A minibinder for nicotine blue oxidoreductase

The target is nicotine blue oxidoreductase from Actinomycetota, or possibly one domain of it.

Target sequence: MSDAVVGVVLAAGAGTRYGSPKVLAHDGLWLRTAVQALTDGGCDQVIVVLGAADVTVPDGATAVHAPHWERGMSASFAAGLEAASDAAYVVVHVVDTPDVGPEVVHAVLDAAPRTGLARAVFDGRPGHPVVLARRHLEAAAASASGDSGAREFLRGRDDVIAVECAQWATGIDHDYR

Starting binder sequence: SSDEERRREFRRRLRNLFRSFQRNMRQFEEAMAELEADDDATEESYEEAYRFLYVAMEAAEKILRKILREFSQ

Backbone model:
Amino acid sequence: MSDAVVGVVLAAGAGTRYGSPKVLAHDGLWLRTAVQALTDGGCDQVIVVLGAADVTVPDGATAVHAPHWERGMSASFAAGLEAASDAAYVVVHVVDTPDVGPEVVHAVLDAAPRTGLARAVFDGRPGHPVVLARRHLEAAAASASGDSGAREFLRGRDDVIAVECAQWATGIDHDYR
Amino acid sequence: SSDEERRREFRRRLRNLFRSFQRNMRQFEEAMAELEADDDATEESYEEAYRFLYVAMEAAEKILRKILREFSQ
């Protein structure tokens, strides 16, 4: 069992509103931004979960492939948590909120030890990153379904610390509504 | 003094905003340089970089407006 804080970027989904996965667009700028936020925000390692596209991940990150990424975000989430299963904390982040920087990651990670579960909120709207202590990883992976990553696991719980982050970021999801 | 603390917090909030915006601009500038050097870059590649720029600028504006609103008395 590791003491590490491991970041997990969910980049396997087919967020291909324009015909290409976001992770491929513009030299992976969106992906690079997410990895940088995790690294500078306090993660010791960063795992990038891929599926739809075969890309070179940023220096310092390790790629894993989600074997059933076509089933939706839940498969990618579970693959990422499995790859990080020895971590003391896992920080789950996404590619489609590029204005979420290391200040947000640090704040959410700093809050997590109290209950083992923390998430960023932006003017009360839940978002990413989400931090999970090791003891929650198996249950969180098992609860994920469809295009839901951590959301189903966190739904209705009274032990999820909401960290207000609107001072640093909007947290607006750019995966088209 | 609460006025001093309030002004100190206001400046801290502005510094955090500018730091975050500058970081995003550096990443955008690096991406544009890479695209301009890449003979295989497509119009789609440039479009996604422009979207990143737009998102970063829109976020900075929204956060600035929030800061100014919160600290106007």
């Amino acid at each position: 069992m590791s003491d590490a804080v491991v970041g997990v970027v969910l980049a396997a989904g087919a967020g291909t509103r324009y015909g290409s996965p976001k992770v491929l667009a513009h030299d992976g700028l969106w992906l690079r931004t997410a990895v940088q936020a995790l690294t500078d925000g306090g993660c010791d390692q960063v795992i990038v979960v891929l599926g739809a596209a075969d890309v070179t991940v940023p220096d310092g990150a390790t790629a894993v492939h989600a074997p059933h990424w076509e089933r939706g975000m839940s498969a990618s989430f579970a693959a990422g948590l499995e790859a990080a299963s020895d971590a003391a904390y896992v920080v789950v982040h996404v590619v489609d909120t590029p204005d979420v920087g290391p200040e947000v990651v640090h704040a959410v990670l700093d809050a997590a030890p109290r209950t083992g579960l923390a998430r960023a909120v932006f003017d009360g709207r839940p978002g990413h990153p989400v931090v999970l202590a090791r003891r929650h990883l198996e249950a969180a992976a098992a609860s994920a379904s469809g295009d839901s990553g951590a959301r189903e696991f966190l739904r209705g719980r009274d032990d999820v610390i909401a960290v207000e982050c609107a001072q640093w970021a909007t947290g607006i999801d750019h995966d088209y509504r | 003094s609460s006025d001093e603390e309030r002004r100190r917090e206001f400046r801290r909030r502005l510094r955090n905003l500018f730091r975050s915006f500058q970081r995003n601009m550096r990443q955008f500038e690096e991406a544009m340089a890479e695209l301009e050097a890449d003979d295989d870059a497509t119009e789609e590649s440039y479009e996604e970089a422009y979207r990143f720029l737009y998102v970063a600028m829109e976020a900075a504006e929204k956060i600035l407006r929030k800061i100014l609103r919160e600290f106007s008395q």

Every complex described here is a predicted structure, and every effect on binding is computed from those structures rather than measured.

Trial 1 changes the starting binder's Arg19 to His in helix 1 and Glu44 to Tyr in helix 2. The pair is predicted to weaken binding greatly, so the starting design remains the incumbent. Arg19 has no consistent partner, while Glu44 hydrogen bonds to the target's Ser20. An aromatic ring may be a poor replacement for that carboxylate, but the variant cannot be placed reliably on the target, and either substitution could be responsible.

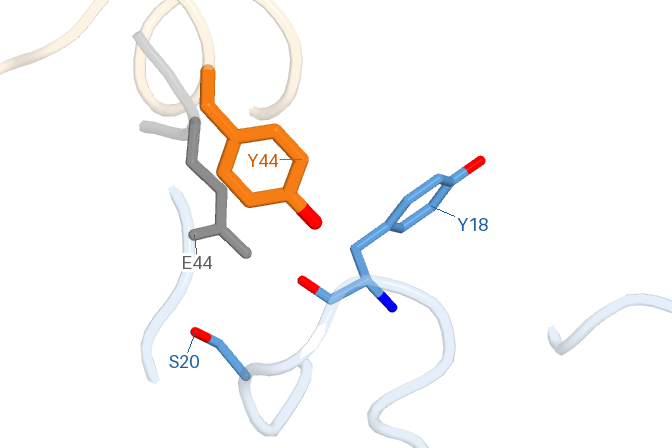
Glu44 to Tyr, overlaid on the earlier pose near target Tyr18 and Ser20, with the old side chain gray, the new one orange and target residues blue. Dashes in these pictures mark polar contacts in a single prediction; the description keeps to bonds found in a majority of the models.

Trial 2 changes Phe52 to Tyr and Val55 to Ala, both in helix 2. Predicted binding is far weaker, and neither is kept. The binder's Phe52 lies against the target's Leu29, Trp30, Thr33 and Pro98, and Val55 rests beside it on Pro98 and His174. Adding a hydroxyl at one position and removing carbon at the other could each disturb this largely nonpolar patch, though the modelled complex is too uncertain to show how.

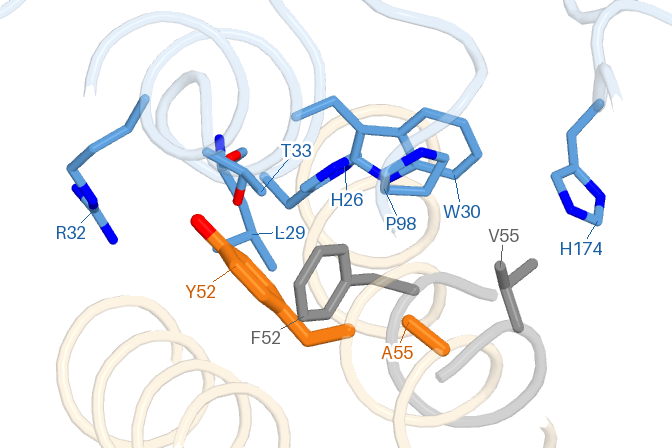
Phe52 to Tyr and Val55 to Ala, overlaid on the earlier pose by target Leu29, Trp30, Thr33, Pro98 and His174.

Trial 3 makes Phe52 to Tyr alone. It is predicted to weaken binding sharply and is dropped. A single hydroxyl is therefore enough to leave the binder without a credible placement. The likely reason is that the ring sits snugly among the target's Leu29, Trp30, Thr33 and Pro98, where an added oxygen would need both room and a hydrogen-bonding partner.

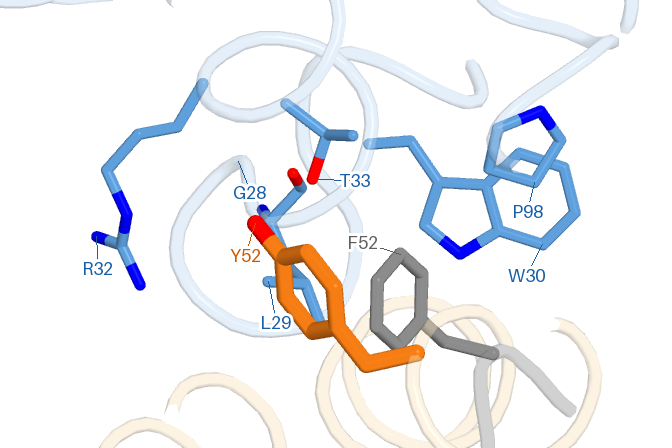
Phe52 to Tyr, overlaid on the earlier pose by target Leu29, Trp30, Thr33 and Pro98.

Trial 4 changes Glu30 to Asp in helix 1 and Val55 to Ile in helix 2. Together they are predicted to strengthen binding, and the variant becomes the incumbent. Ile55 keeps valine's contacts with the target's Pro98 and His174 and also reaches Trp30. The binder's Glu30 only grazes the target's Arg32, and the shorter Asp30 has no regular partner. Elsewhere, the binder's Glu44 loses its hydrogen bond to Ser20. Fuller nonpolar packing by isoleucine is the plausible source of the gain, although neither substitution is tested alone.

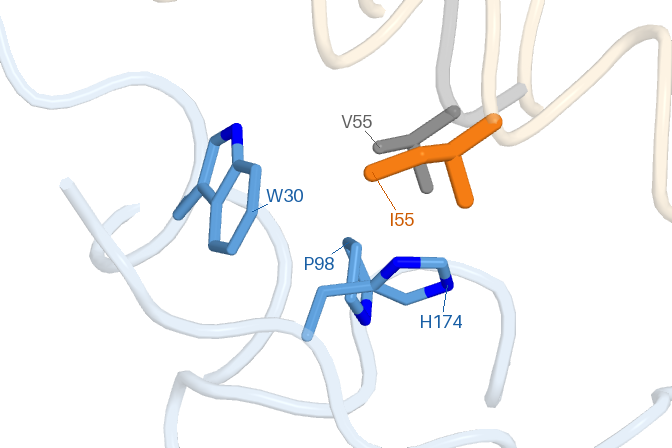
Val55 to Ile, with target Trp30, Pro98 and His174.

Trial 5 changes Asn16 to Tyr in helix 1. The prediction is much weaker binding, so the asparagine stays. It makes only a glancing contact with the target's Trp168, and the tyrosine variant has no dependable position on the target. A large, rigid ring may not fit at this edge of the interface, but so light a contact does little to explain the size of the loss.

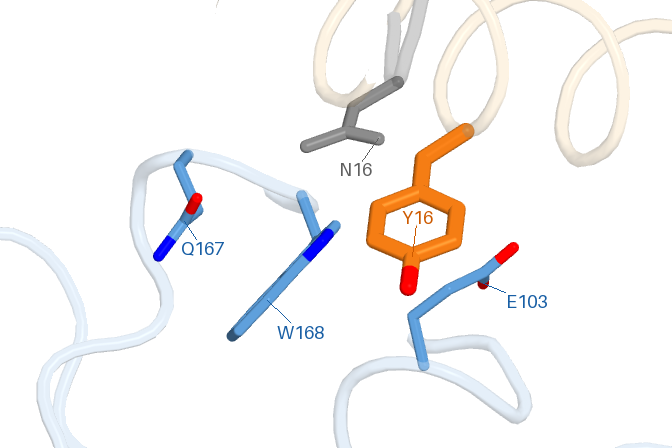
Asn16 to Tyr, with target Glu103, Gln167 and Trp168.

Trial 6 changes Glu34 to Gln in helix 1. Predicted binding is essentially unchanged, and the incumbent keeps Glu34. The glutamate forms a salt bridge with the target's Arg32, and the glutamine hydrogen bonds to the same residue. A neutral polar group of similar length appears to serve as well as the charge.

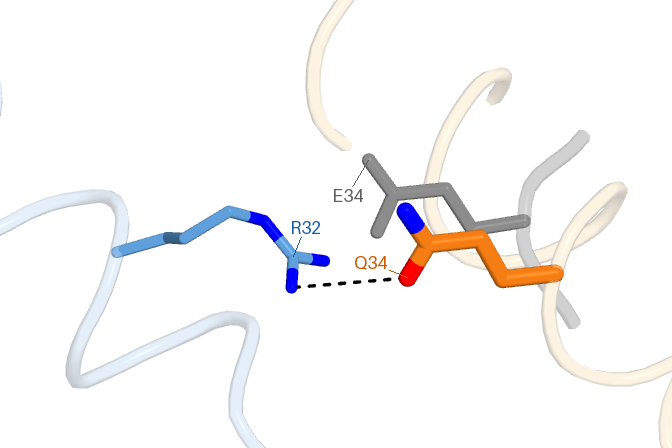
Glu34 to Gln, with target Arg32.

Trial 7 makes Phe52 to Tyr again, now with Asp30 and Ile55 in the binder. It is predicted to weaken binding severely and is set aside. Phe52 still meets the target's Leu29, Trp30, Thr33 and Pro98, and having isoleucine nearby evidently does not help this patch accept a hydroxyl.

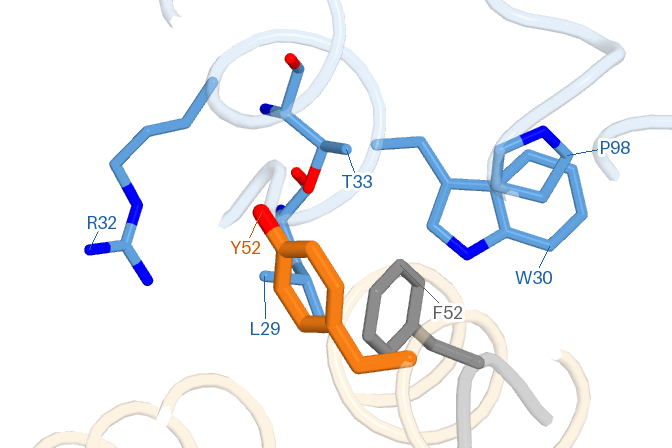
Phe52 to Tyr, overlaid on the earlier pose near target Leu29, Trp30, Arg32, Thr33 and Pro98.

Trial 8 changes Glu44 to Leu in helix 2. A steep fall in binding is predicted, and the incumbent stands. Glu44 has no persistent target contact in this incumbent, and the leucine variant yields no trustworthy complex, so the contacts do not explain the result. Glutamates near the start of a helix often stabilize it, and losing that effect is one possibility.

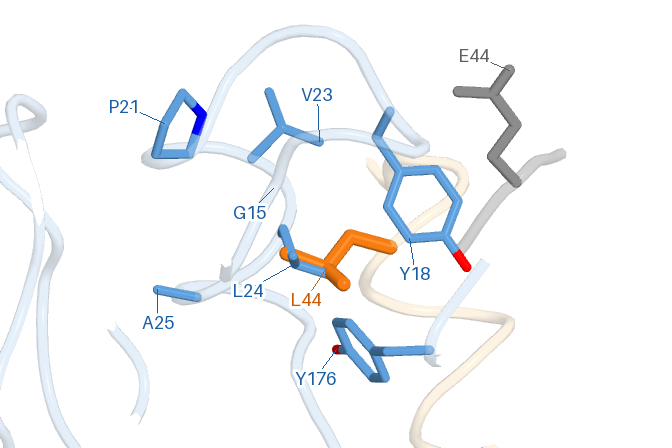
Glu44 to Leu, overlaid on the earlier pose near target Tyr18, Pro21, Val23, Leu24 and Ala25.

Trial 9 combines Phe52 to Tyr with Ala59 to Ser, both in helix 2. The combination is predicted to weaken binding greatly and is discarded. The binder's Ala59 sits against the target's Asp99, to which a serine could in principle donate a hydrogen bond, but no reliable complex emerges to show one. Tyr52 causes a large loss by itself, so the trial says little about Ser59.

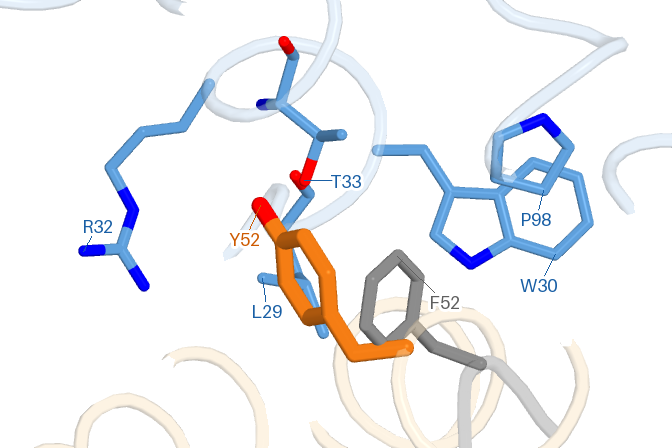
Phe52 to Tyr, overlaid on the earlier pose beside target Leu29, Trp30, Thr33 and Pro98.

Trial 10 changes Arg13 to Gln and Leu35 to Glu, both in helix 1. Binding is expected to be far weaker, and both are left behind. The binder's Arg13 leans on the target's Gln167, while Leu35 has no regular target contact. The shorter glutamine might lose the first interaction, or a charge in place of leucine might unsettle the binder's own fold. The variant's placement is too uncertain to tell these apart.

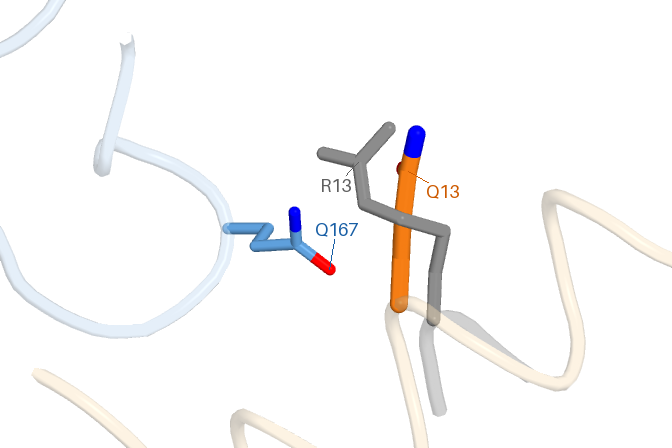
Arg13 to Gln, overlaid on the earlier pose near target Gln167.

Trial 11 changes Glu47 to Phe and Glu48 to Gln in helix 2. This pair is predicted to weaken binding by a wide margin and is not adopted. Glu47 has no lasting partner, but Glu48 lies against the target's Tyr18, Gly28 and Trp30 and hydrogen bonds to the backbone of Leu29. The variant removes both negative charges and adds an aromatic ring, and it cannot be positioned with confidence. The carboxylate at 48 may matter, but its effect is not separated from that of Phe47.

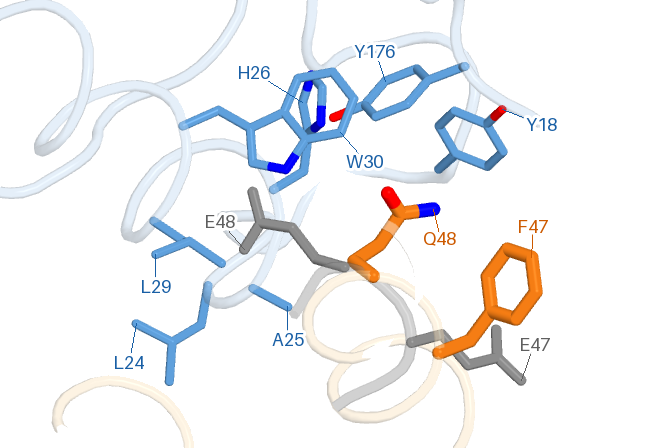
Glu47 to Phe and Glu48 to Gln, with target Tyr18, His26, Leu29 and Trp30.

Trial 12 changes Asn24 to His in helix 1. This substitution is predicted to strengthen binding and joins the incumbent. The asparagine makes no consistent contact, whereas the histidine rests against the target's Asp99. Its ring probably bridges a gap that the smaller amide leaves open, and it is polar enough to suit an acidic neighbour. As the only substitution in the trial, it can take the credit.

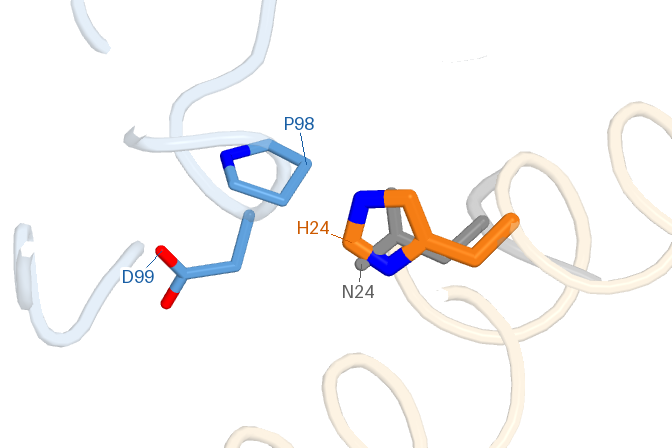
Asn24 to His, with target Pro98 and Asp99.

Trial 13 returns Asp30 to Glu in helix 1 and changes Phe52 to Tyr in helix 2. Modelled binding is much weaker, so the incumbent is retained. The binder's Asp30 has no settled partner, while Phe52 holds its usual place on the target's Leu29, Trp30, Thr33 and Pro98. Since the starting design tolerates Glu30, the tyrosine is the likelier reason that no convincing complex appears.

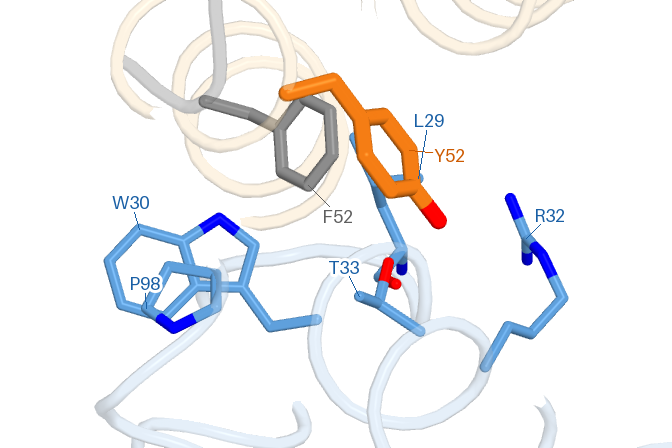
Phe52 to Tyr, overlaid on the earlier pose with target Leu29, Trp30, Arg32, Thr33 and Pro98.

Trial 14 changes Ala49 to Asn and Lys66 to Arg in helix 2. The two are predicted to weaken binding heavily, and neither carries forward. The binder's Ala49 just brushes the target's Leu29, and Lys66 forms a salt bridge with the target's Asp123. Arginine preserves the charge but changes its shape, while asparagine is a poorer helix former than alanine and would bring a polar group close to leucine. With no dependable structure for the variant, either explanation remains open.

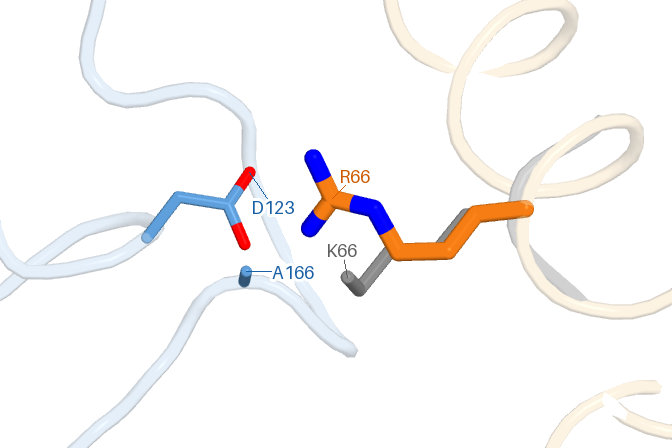
Lys66 to Arg, overlaid on the earlier pose near target Asp123 and Ala166.

Trial 15 changes Asn16 to Glu in helix 1 and Glu48 to Asp in helix 2. Stronger binding is predicted, and both enter the incumbent. Where Asn16 only skims the target's Gln167 and Trp168, Glu16 hydrogen bonds to Trp168. In the outgoing incumbent, Glu48 contacts the target's Ala25 and His26, with a hydrogen bond to the latter. Asp48 instead forms a salt bridge with Arg17, lies against Tyr18 and hydrogen bonds to it, and makes a backbone hydrogen bond with Trp30. It also comes close to the like charge of the target's Asp27. Elsewhere, the binder's His24 gains a hydrogen bond to the backbone of the target's Pro98. These polar interactions seem to outweigh the repulsion, though the gain cannot be divided between the substitutions.

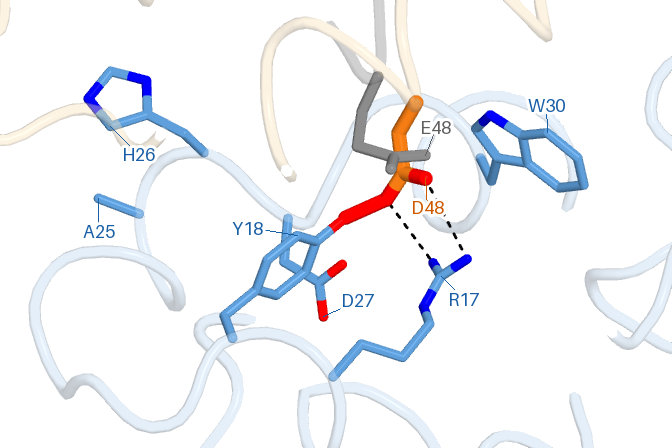
Glu48 to Asp, with target Arg17, Tyr18, His26, Asp27 and Trp30.

Trial 16 changes Gln27 to Leu in helix 1 and Asp40 to Gly in the loop between the helices. Predicted binding stays about level, and the incumbent is unchanged. The binder's Gln27 touches the target's Thr33 and hydrogen bonds to Gln36; leucine gives up that bond but lies against Arg32, Thr33 and Gln36. Gly40 loses the aspartate's packing and salt bridge with the target's Lys22. The binder's Arg23 also gains a contact with Gln36, while Asp48 loses its salt bridge to Arg17. Added packing may offset the lost polar interactions, or each change may simply matter little.

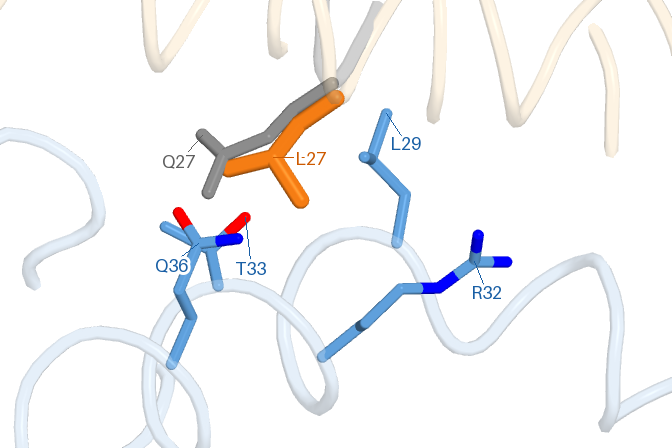
Gln27 to Leu, with target Leu29, Arg32, Thr33 and Gln36.

Trial 17 changes Asp40 to Tyr in the loop and Glu44 to Tyr in helix 2. The pair is predicted to weaken binding drastically and is dropped. Asp40 pairs with the target's Lys22, and Glu44 now rests on the target's Tyr18, while the variant has no credible placement. Losing the Lys22 salt bridge is unlikely to be the whole cause, since the Gly40 variant holds level without it. Added bulk, or the loss of glutamate at 44, is a more plausible reason.

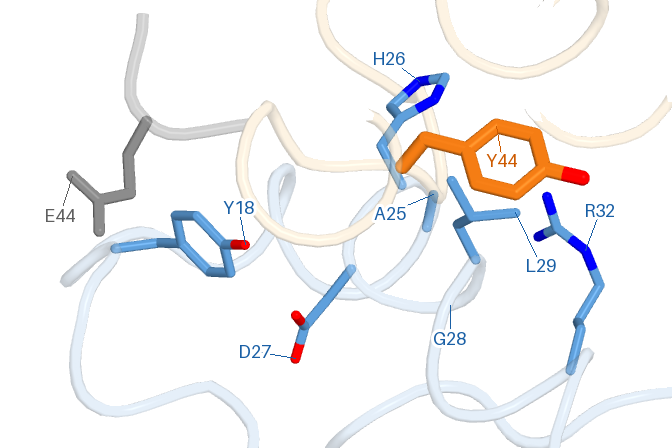
Glu44 to Tyr, overlaid on the earlier pose near target Tyr18, Ala25, His26 and Asp27.

The best design overall is the incumbent from trial 15, carrying Asn16 to Glu, Asn24 to His, Glu30 to Asp, Glu48 to Asp and Val55 to Ile. It is predicted to bind far more strongly than the starting design, and its interface is modelled with confidence.

Final binder sequence: SSDEERRREFRRRLRELFRSFQRHMRQFEDAMAELEADDDATEESYEDAYRFLYIAMEAAEKILRKILREFSQ

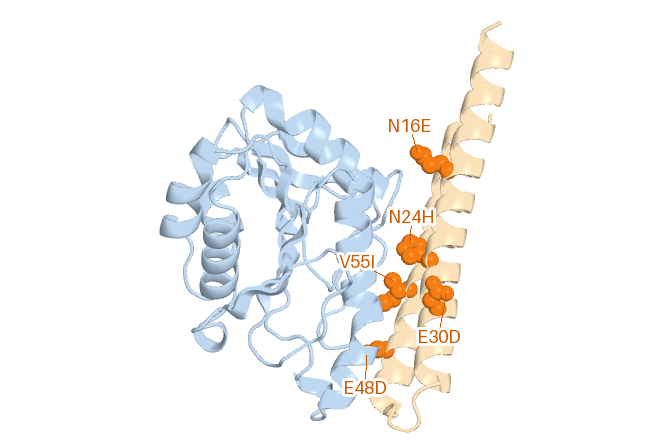
The final complex, with the target pale blue, the binder pale orange and side chains that differ from the start shown as orange spheres.

The predictions favor a binder that covers the target's Leu29, Trp30, Thr33 and Pro98 with closely fitting nonpolar side chains. That means phenylalanine at binder position 52, with isoleucine at 55 reaching Trp30, Pro98 and His174. Further along helix 2, the binder's Ala59 meets the target's Asp99, Lys62 meets Thr170, and Ile63 lies against Gln167, Trp168 and Ala169, although none of these positions is varied alone.

Around that centre, the predictions favor polar side chains matched to nearby target groups. Histidine at binder position 24, facing Pro98 and Asp99, is the only gain traced to one substitution. Aspartate at 48, facing Arg17 and Tyr18, and glutamate at 16, facing Trp168, are supported as a pair. Position 34 accepts either glutamate or glutamine opposite Arg32. The final model also has salt bridges from binder Arg23, Asp40 and Lys66 to target Glu103, Lys22 and Asp123 respectively, though the one from Asp40 appears dispensable when Leu27 is present.

The predictions argue against tyrosine at binder position 52 or 16, and against replacing Glu44, where leucine alone and tyrosine in both of its pairings bring large predicted losses. The substitutions tried at 13, 19, 35, 47, 49 and 66 fare badly only in combinations, so they call for caution but are not individually ruled out.